# Fitting a minibinder to the Smr domain of MutS2

A tyrosine reaches from a helix toward an open strand edge on our target, the Smr domain of endonuclease MutS2 from Geobacillus sp. An 87-residue minibinder is modelled against this site. All structures and outcomes here are computed predictions, untested by experiment.

Target sequence: LDLRGERYEDAIVRLEKYIDDALLAGYPRVSIIHGKGTGALRKGVQEFLKKHRSVKNFHFGEANEGGTGVTIVELK

Starting binder: DDEERKEYIRRIGKLFEERDVKKLREVADLLEEKAKEKGSSDLRFIASEIRNNIKIIEENGGEYIAIIIMPTKKARKIVIEVLKKVQ

Backbone model:
Amino acid sequence: LDLRGERYEDAIVRLEKYIDDALLAGYPRVSIIHGKGTGALRKGVQEFLKKHRSVKNFHFGEANEGGTGVTIVELK
Amino acid sequence: DDEERKEYIRRIGKLFEERDVKKLREVADLLEEKAKEKGSSDLRFIASEIRNNIKIIEENGGEYIAIIIMPTKKARKIVIEVLKKVQ
């Protein structure tokens, strides 16, 4: 995937590191704010989350939470 | 409270959606100041992520990914208060 302004691979590396940091700090929930854009970054983020061993579940934000521009993640 | 958690997420999302580097920097500075005053790891963690995304926006002008923790209720209220000042 070619994400404008940021390579997909770079974004996933940052995401993985942040999730590890959040787990070590004991945060059970994080919000990923990625915008709606063309949908490529959003899809890439969710494919990564589906495969991550420390992710319990995730879903889009509700309309008053940023909608499909935000993914809410619960960590194990 | 569930409504406050949603307001927190919504306001942070709006901050990044605007892509106003000056405003992002101001918020990060204010949150770091509050983190020192309160001894808050939550506020420091949030401010750090905001600063990381400023570099991405300035360098590339592209899509951002901001990953924000859900902080304690006290920290969340402080963040909302700071965001109201710039929104």

That tyrosine is target Y18. Beside it, binder A66, I68 and M70 form backbone hydrogen bonds with target I33, S31 and R29. The binder's first helix lies against target I33 and E65, and its third against target R14, Y18 and Y27. Each candidate makes swaps in the working design, the best binder so far.

## The paired strand and the loop before it

The first candidate combines D2E, N60V and I68M, which presumably make it a far poorer binder than the starting design. Binder D2 and N60 have no stable target contacts beforehand, and I68 bonds through its backbone. The candidate cannot be placed reliably on the target, so contacts do not explain the loss.

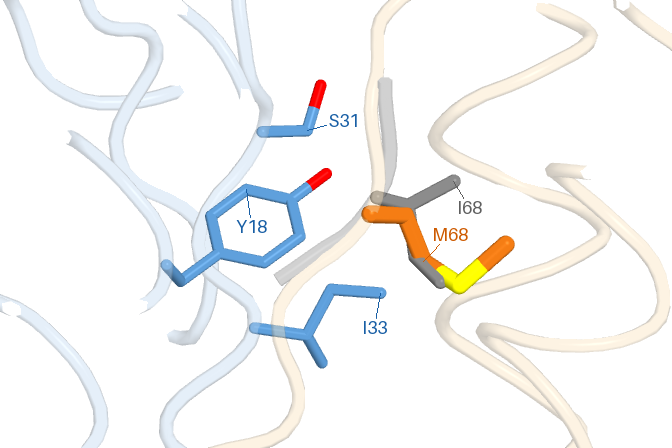
I68M is shown with the old side chain in gray, the new one in orange, and target Y18, S31 and I33 in blue. Dashes in these pictures mark polar contacts in a single prediction; some don't hold up in repeat predictions, and the text doesn't count them.

With K6P, D42M, N60S and E63Q, the binder is predicted to fall far below the working design, and its placement is uncertain. The swaps remove side chains that form a salt bridge to target E62 and a hydrogen bond to target Y27. Proline may also disrupt the first helix, but no single cause is isolated.

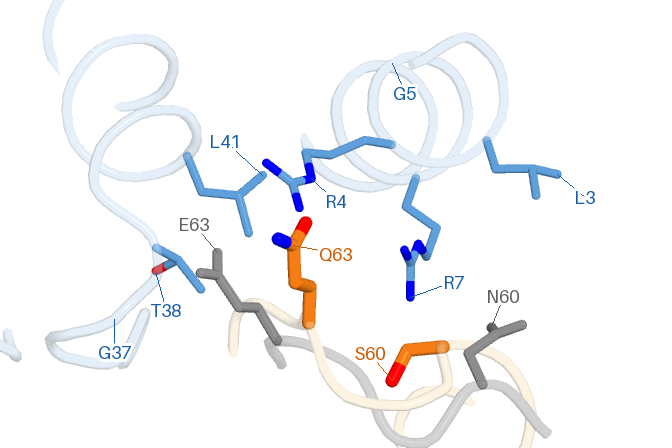
E63Q and N60S appear with target G5, R7, T38 and L41.

N60V with E63D probably makes no difference to predicted binding. Binder V60 meets target G5, and D63 hydrogen-bonds to target T38 where glutamate rested on L41. The third helix meanwhile loses contacts with target R14, Y18 and Y27, perhaps cancelling those gains.

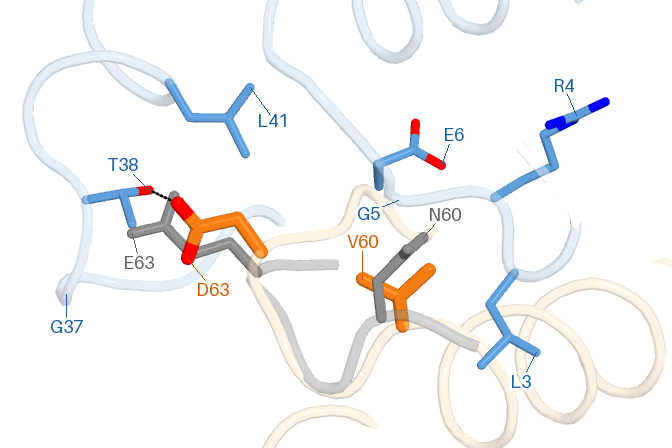
E63D and N60V appear with target G5, E6, T38 and L41.

The computed effect of R10H with I68F is to leave binding about as it is. Binder H10 still touches target N64. Binder F68 keeps the backbone bond and reaches target I33, but binder F16 loses that same partner, suggesting an even trade.

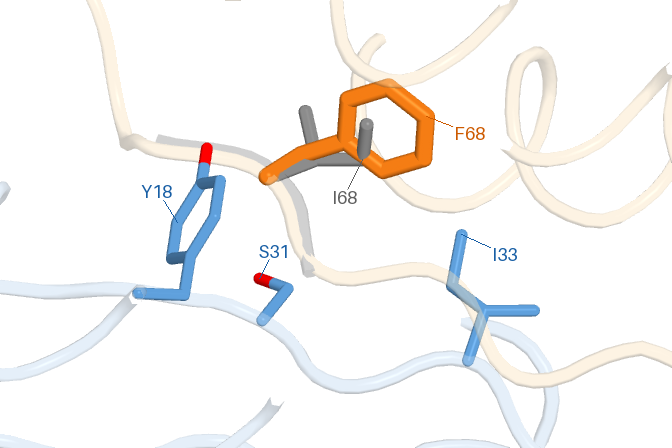
I68F is drawn with target Y18, S31 and I33.

I9N, N53E and A66E are expected to make the binder far inferior, and no dependable arrangement emerges. Beforehand, binder I9 rests on target E65 and I72, N53 grazes target R14, and A66 pairs with target I33. Polar groups at 9 and 66 may be costly to shield from water. The starting binder remains the working design.

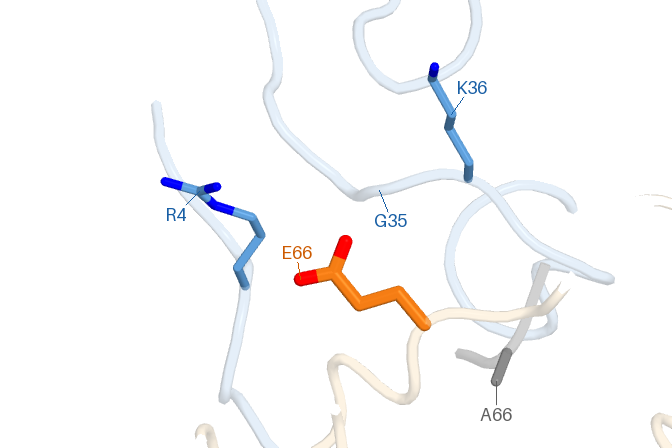
A66E is shown near target R4, G35 and K36, with the old binder laid onto the new pose.

## The strand's end and the tyrosine face

The binder with D2E, G13A and I69P outbinds the working design by a wide predicted margin, and all three swaps carry forward. Binder P69 stays against target Y27 but gives up isoleucine's contact and backbone hydrogen bond with Y18. Binder A13 only brushes the target, and E2 has no steady partner. Proline restricts the backbone and alanine favors a helix more than glycine does, so the binder may hold its shape better, although the credit cannot be divided.

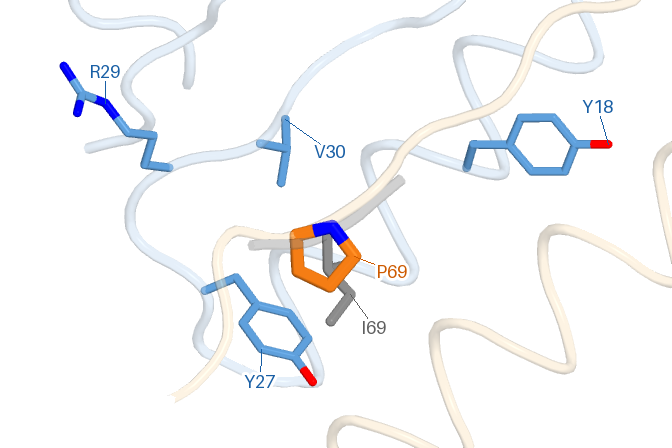
I69P is drawn with target Y18, Y27, R29 and V30.

I68M alone probably leaves modelled binding unchanged and is set aside. The backbone bond to target S31 persists, as it needs no particular side chain. The first helix gains contacts with target S31 and I33, while binder I67 loses target L15.

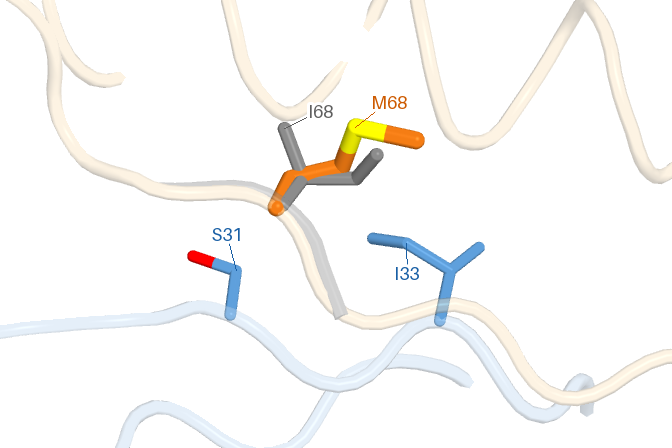
I68M sits beside target S31 and I33.

What E49A, I56V, N60V and M70T do to predicted binding is strengthen it slightly, giving a new working design. The smaller binder A49 and V56 still reach target Y18 and R14, so extra bulk seems unnecessary there. Binder V60 settles against target G5, and T70 adds side-by-side contact to its backbone bond with target R29. Binder R5 also gains a salt bridge to target E65. Any of these could contribute.

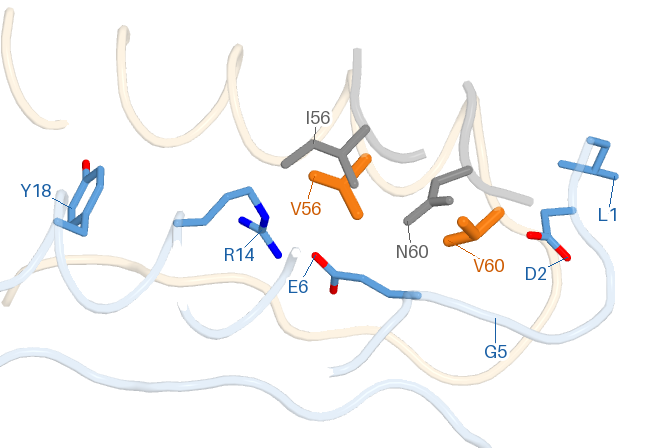
N60V and I56V appear with target G5, E6, R14 and Y18.

D42W, V60Q and I68V presumably make binding far weaker, and the candidate is dropped. Binder W42 touches target Y27 without aspartate's hydrogen bond, Q60 meets target R7 instead of G5, and V68 keeps the strand pairing. Binder A13 and F16 both lose target I33. The missing bond and altered cover over I33 are plausible causes.

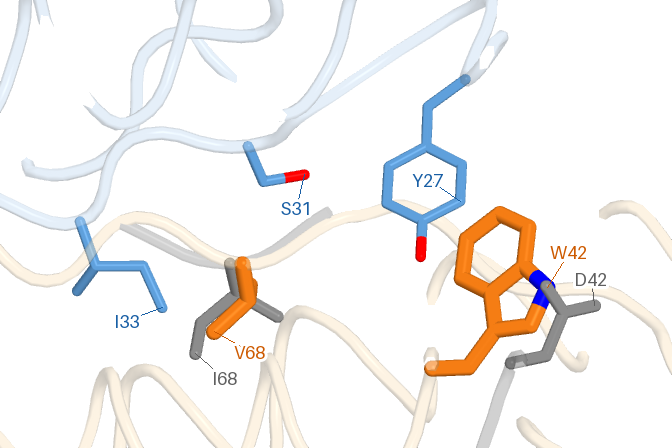
I68V and D42W appear with target Y27, S31 and I33.

## The third helix's tip and the strand's middle

The binder with E59R is predicted to match the working design, which stays in place. Either residue bonds backbone to backbone with target D2, which may be why reversing the charge matters so little here.

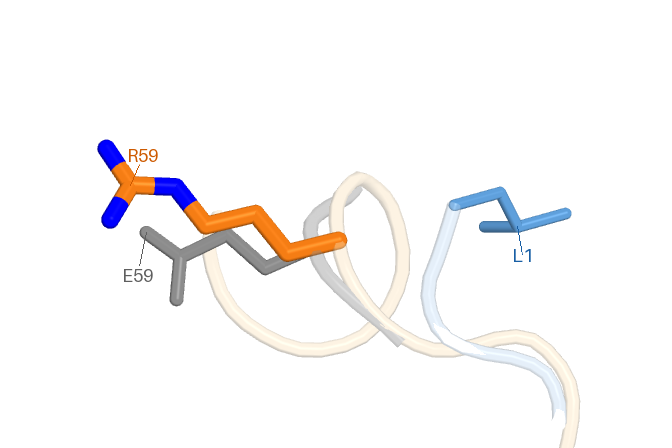
E59R is drawn near target L1.

I68M, tried on the current working design, probably improves computed binding slightly and is kept. Its backbone bond to target S31 is unchanged, while binder F45 gains target A25 and binder E63 loses a bond to target A40. These contacts offer no clear explanation. The same swap was neutral earlier, so its small benefit seems to depend on the surrounding sequence.

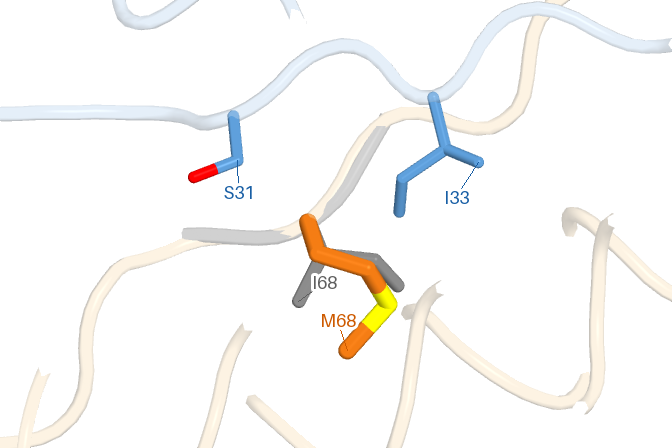
I68M is shown with target S31 and I33.

The modelled effect of F16Y with M68I is to weaken binding slightly, so neither is kept. Binder Y16 touches target I33 as phenylalanine did, and I68 adds contact with target S31 and I33. However, binder R5 loses its salt bridge and F45 leaves target Y18. More contact at a swapped position need not improve the whole interface.

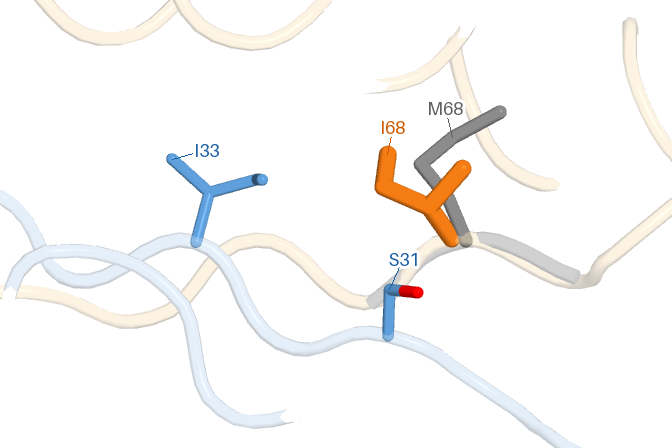
M68I is shown with target S31 and I33.

E59R with R76A is expected to make the binder superior to the working design, and both carry forward. Binder R59 keeps the backbone bond to target D2, despite approaching the positive target R14. Binder position 76, in the fourth helix, has no lasting target contact before or after. The earlier neutrality of E59R hints at an indirect role for R76A, but that swap is never tested alone, and the contacts do not explain the gain.

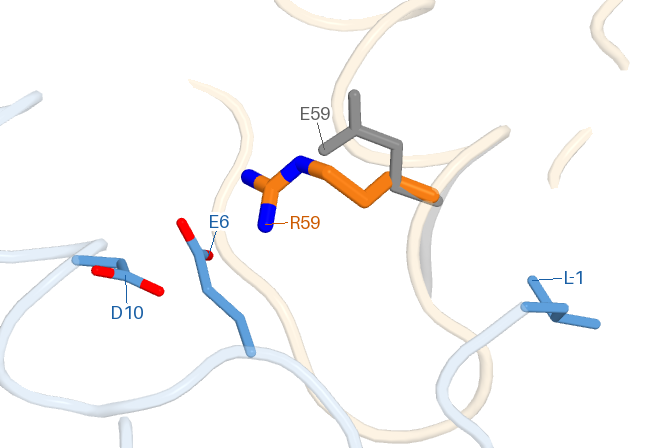
E59R appears with target L1, E6 and D10.

## The binder loop and its flanking helices

With V56W and Y64N, the binder is predicted to underperform the working design. Binder W56 adds target D10 to its contact with R14. Binder N64 touches target E6, abandoning the tyrosine's contact and backbone bond with target G35. The bulky tryptophan or the loss of the tyrosine ring may shift the loop.

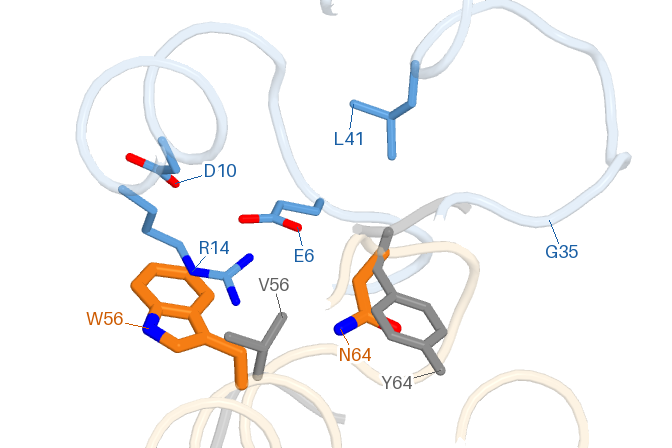
Y64N and V56W appear with target E6, D10, R14 and G35.

Together, A13V, E17W, R59F and V60Q probably make no difference to computed binding. Binder V13 adds target V70, and W17 bonds to the backbone of target H34, which glutamate only grazed. Binder F59 retains the bond to target D2, and Q60 adds one to the backbone of target E6. Contacts lost by binder R5, R10 and F45 may offset these gains, and the working design stands.

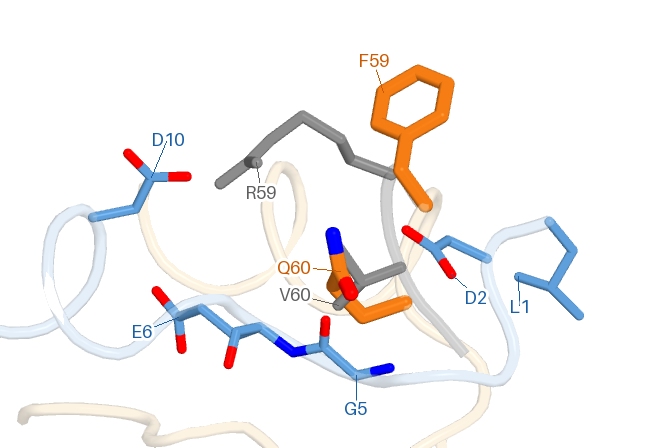
V60Q and R59F appear with target D2, G5 and E6.

What E63D and Y64L do to predicted binding is weaken it greatly. In the working design, binder E63 nestles against target K36 and G37 and hydrogen-bonds to the backbone of target G39, L41 and R42, while binder Y64 pairs with target G35. Both replacements merely skim the target. Backbone NH groups at the start of a helix suit a carboxylate, and aspartate may be too short to reach them. E63D was tolerated earlier, before this network appeared, although Y64L could also account for the difference.

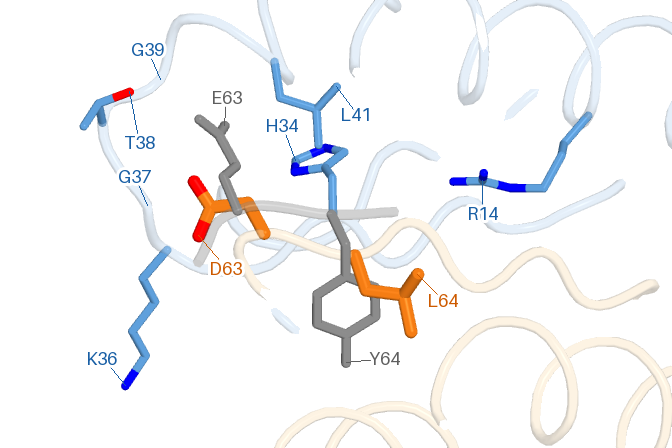
E63D and Y64L appear with target H34, K36, G37, G39 and L41.

K6N with V60L presumably makes the binder slightly inferior in modelled binding, and neither is kept. Binder L60 adds target D2 to valine's contacts with G5 and E6. Binder N6 touches target N64 but cannot form lysine's salt bridge to target E62, and binder R5 loses its bridge too. Lost charge pairing may outweigh the added contact.

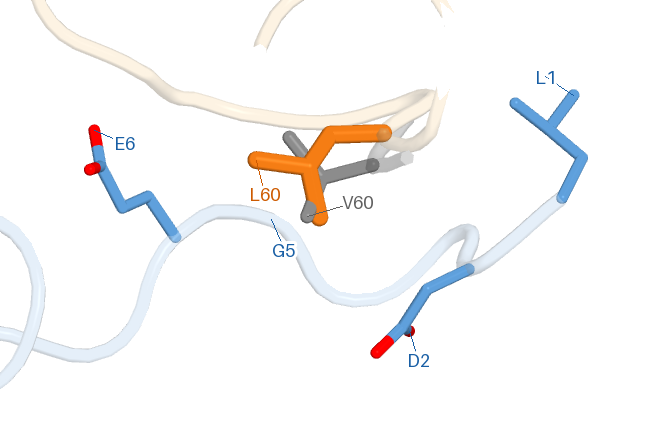
V60L is drawn with target L1, D2, G5 and E6.

## The whole interface

The best design overall carries D2E, G13A, E49A, I56V, E59R, N60V, I68M, I69P, M70T and R76A. It is predicted to bind far better than the start, with a confidently modelled interface. It includes every swap from the first candidate, which fared so poorly: an outcome belongs to a whole sequence.

Final binder: DEEERKEYIRRIAKLFEERDVKKLREVADLLEEKAKEKGSSDLRFIASAIRNNIKVIERVGGEYIAIMPTPTKKAAKIVIEVLKKVQ

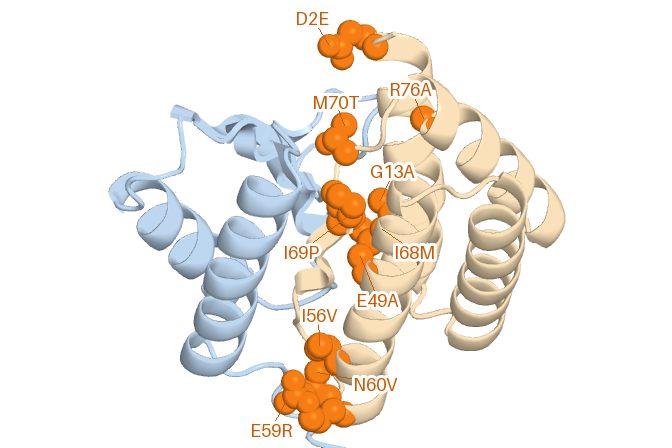
The final complex shows the target in pale blue, the binder in pale orange, and side chains that differ from the start as orange spheres.

The predictions favor a binder strand whose positions 66, 68 and 70 pair with target I33, S31 and R29, with methionine slightly preferred at 68 in the later setting. Hydrophobic binder I65 and I67 lie against the target's helices. Target Y18 and Y27 are met by the rings of binder F45 and P69, with a hydrogen-bonding aspartate at binder 42, while small side chains suffice at 49 and 56.

In the binder loop, they favor valine at 60, a glutamate at 63 that reaches the target backbone, and tyrosine at 64. On the first helix, they favor positive residues at 5 and 6 facing target E65 and E62, and nonpolar ones at 9, 13 and 16.

The swaps to avoid are inferred from combinations, so each remains only a suspect: proline or loss of charge at binder 6, polar replacements at 9 and 66, tryptophan at 42 or 56, and smaller residues at 63 and 64 once that loop is seated.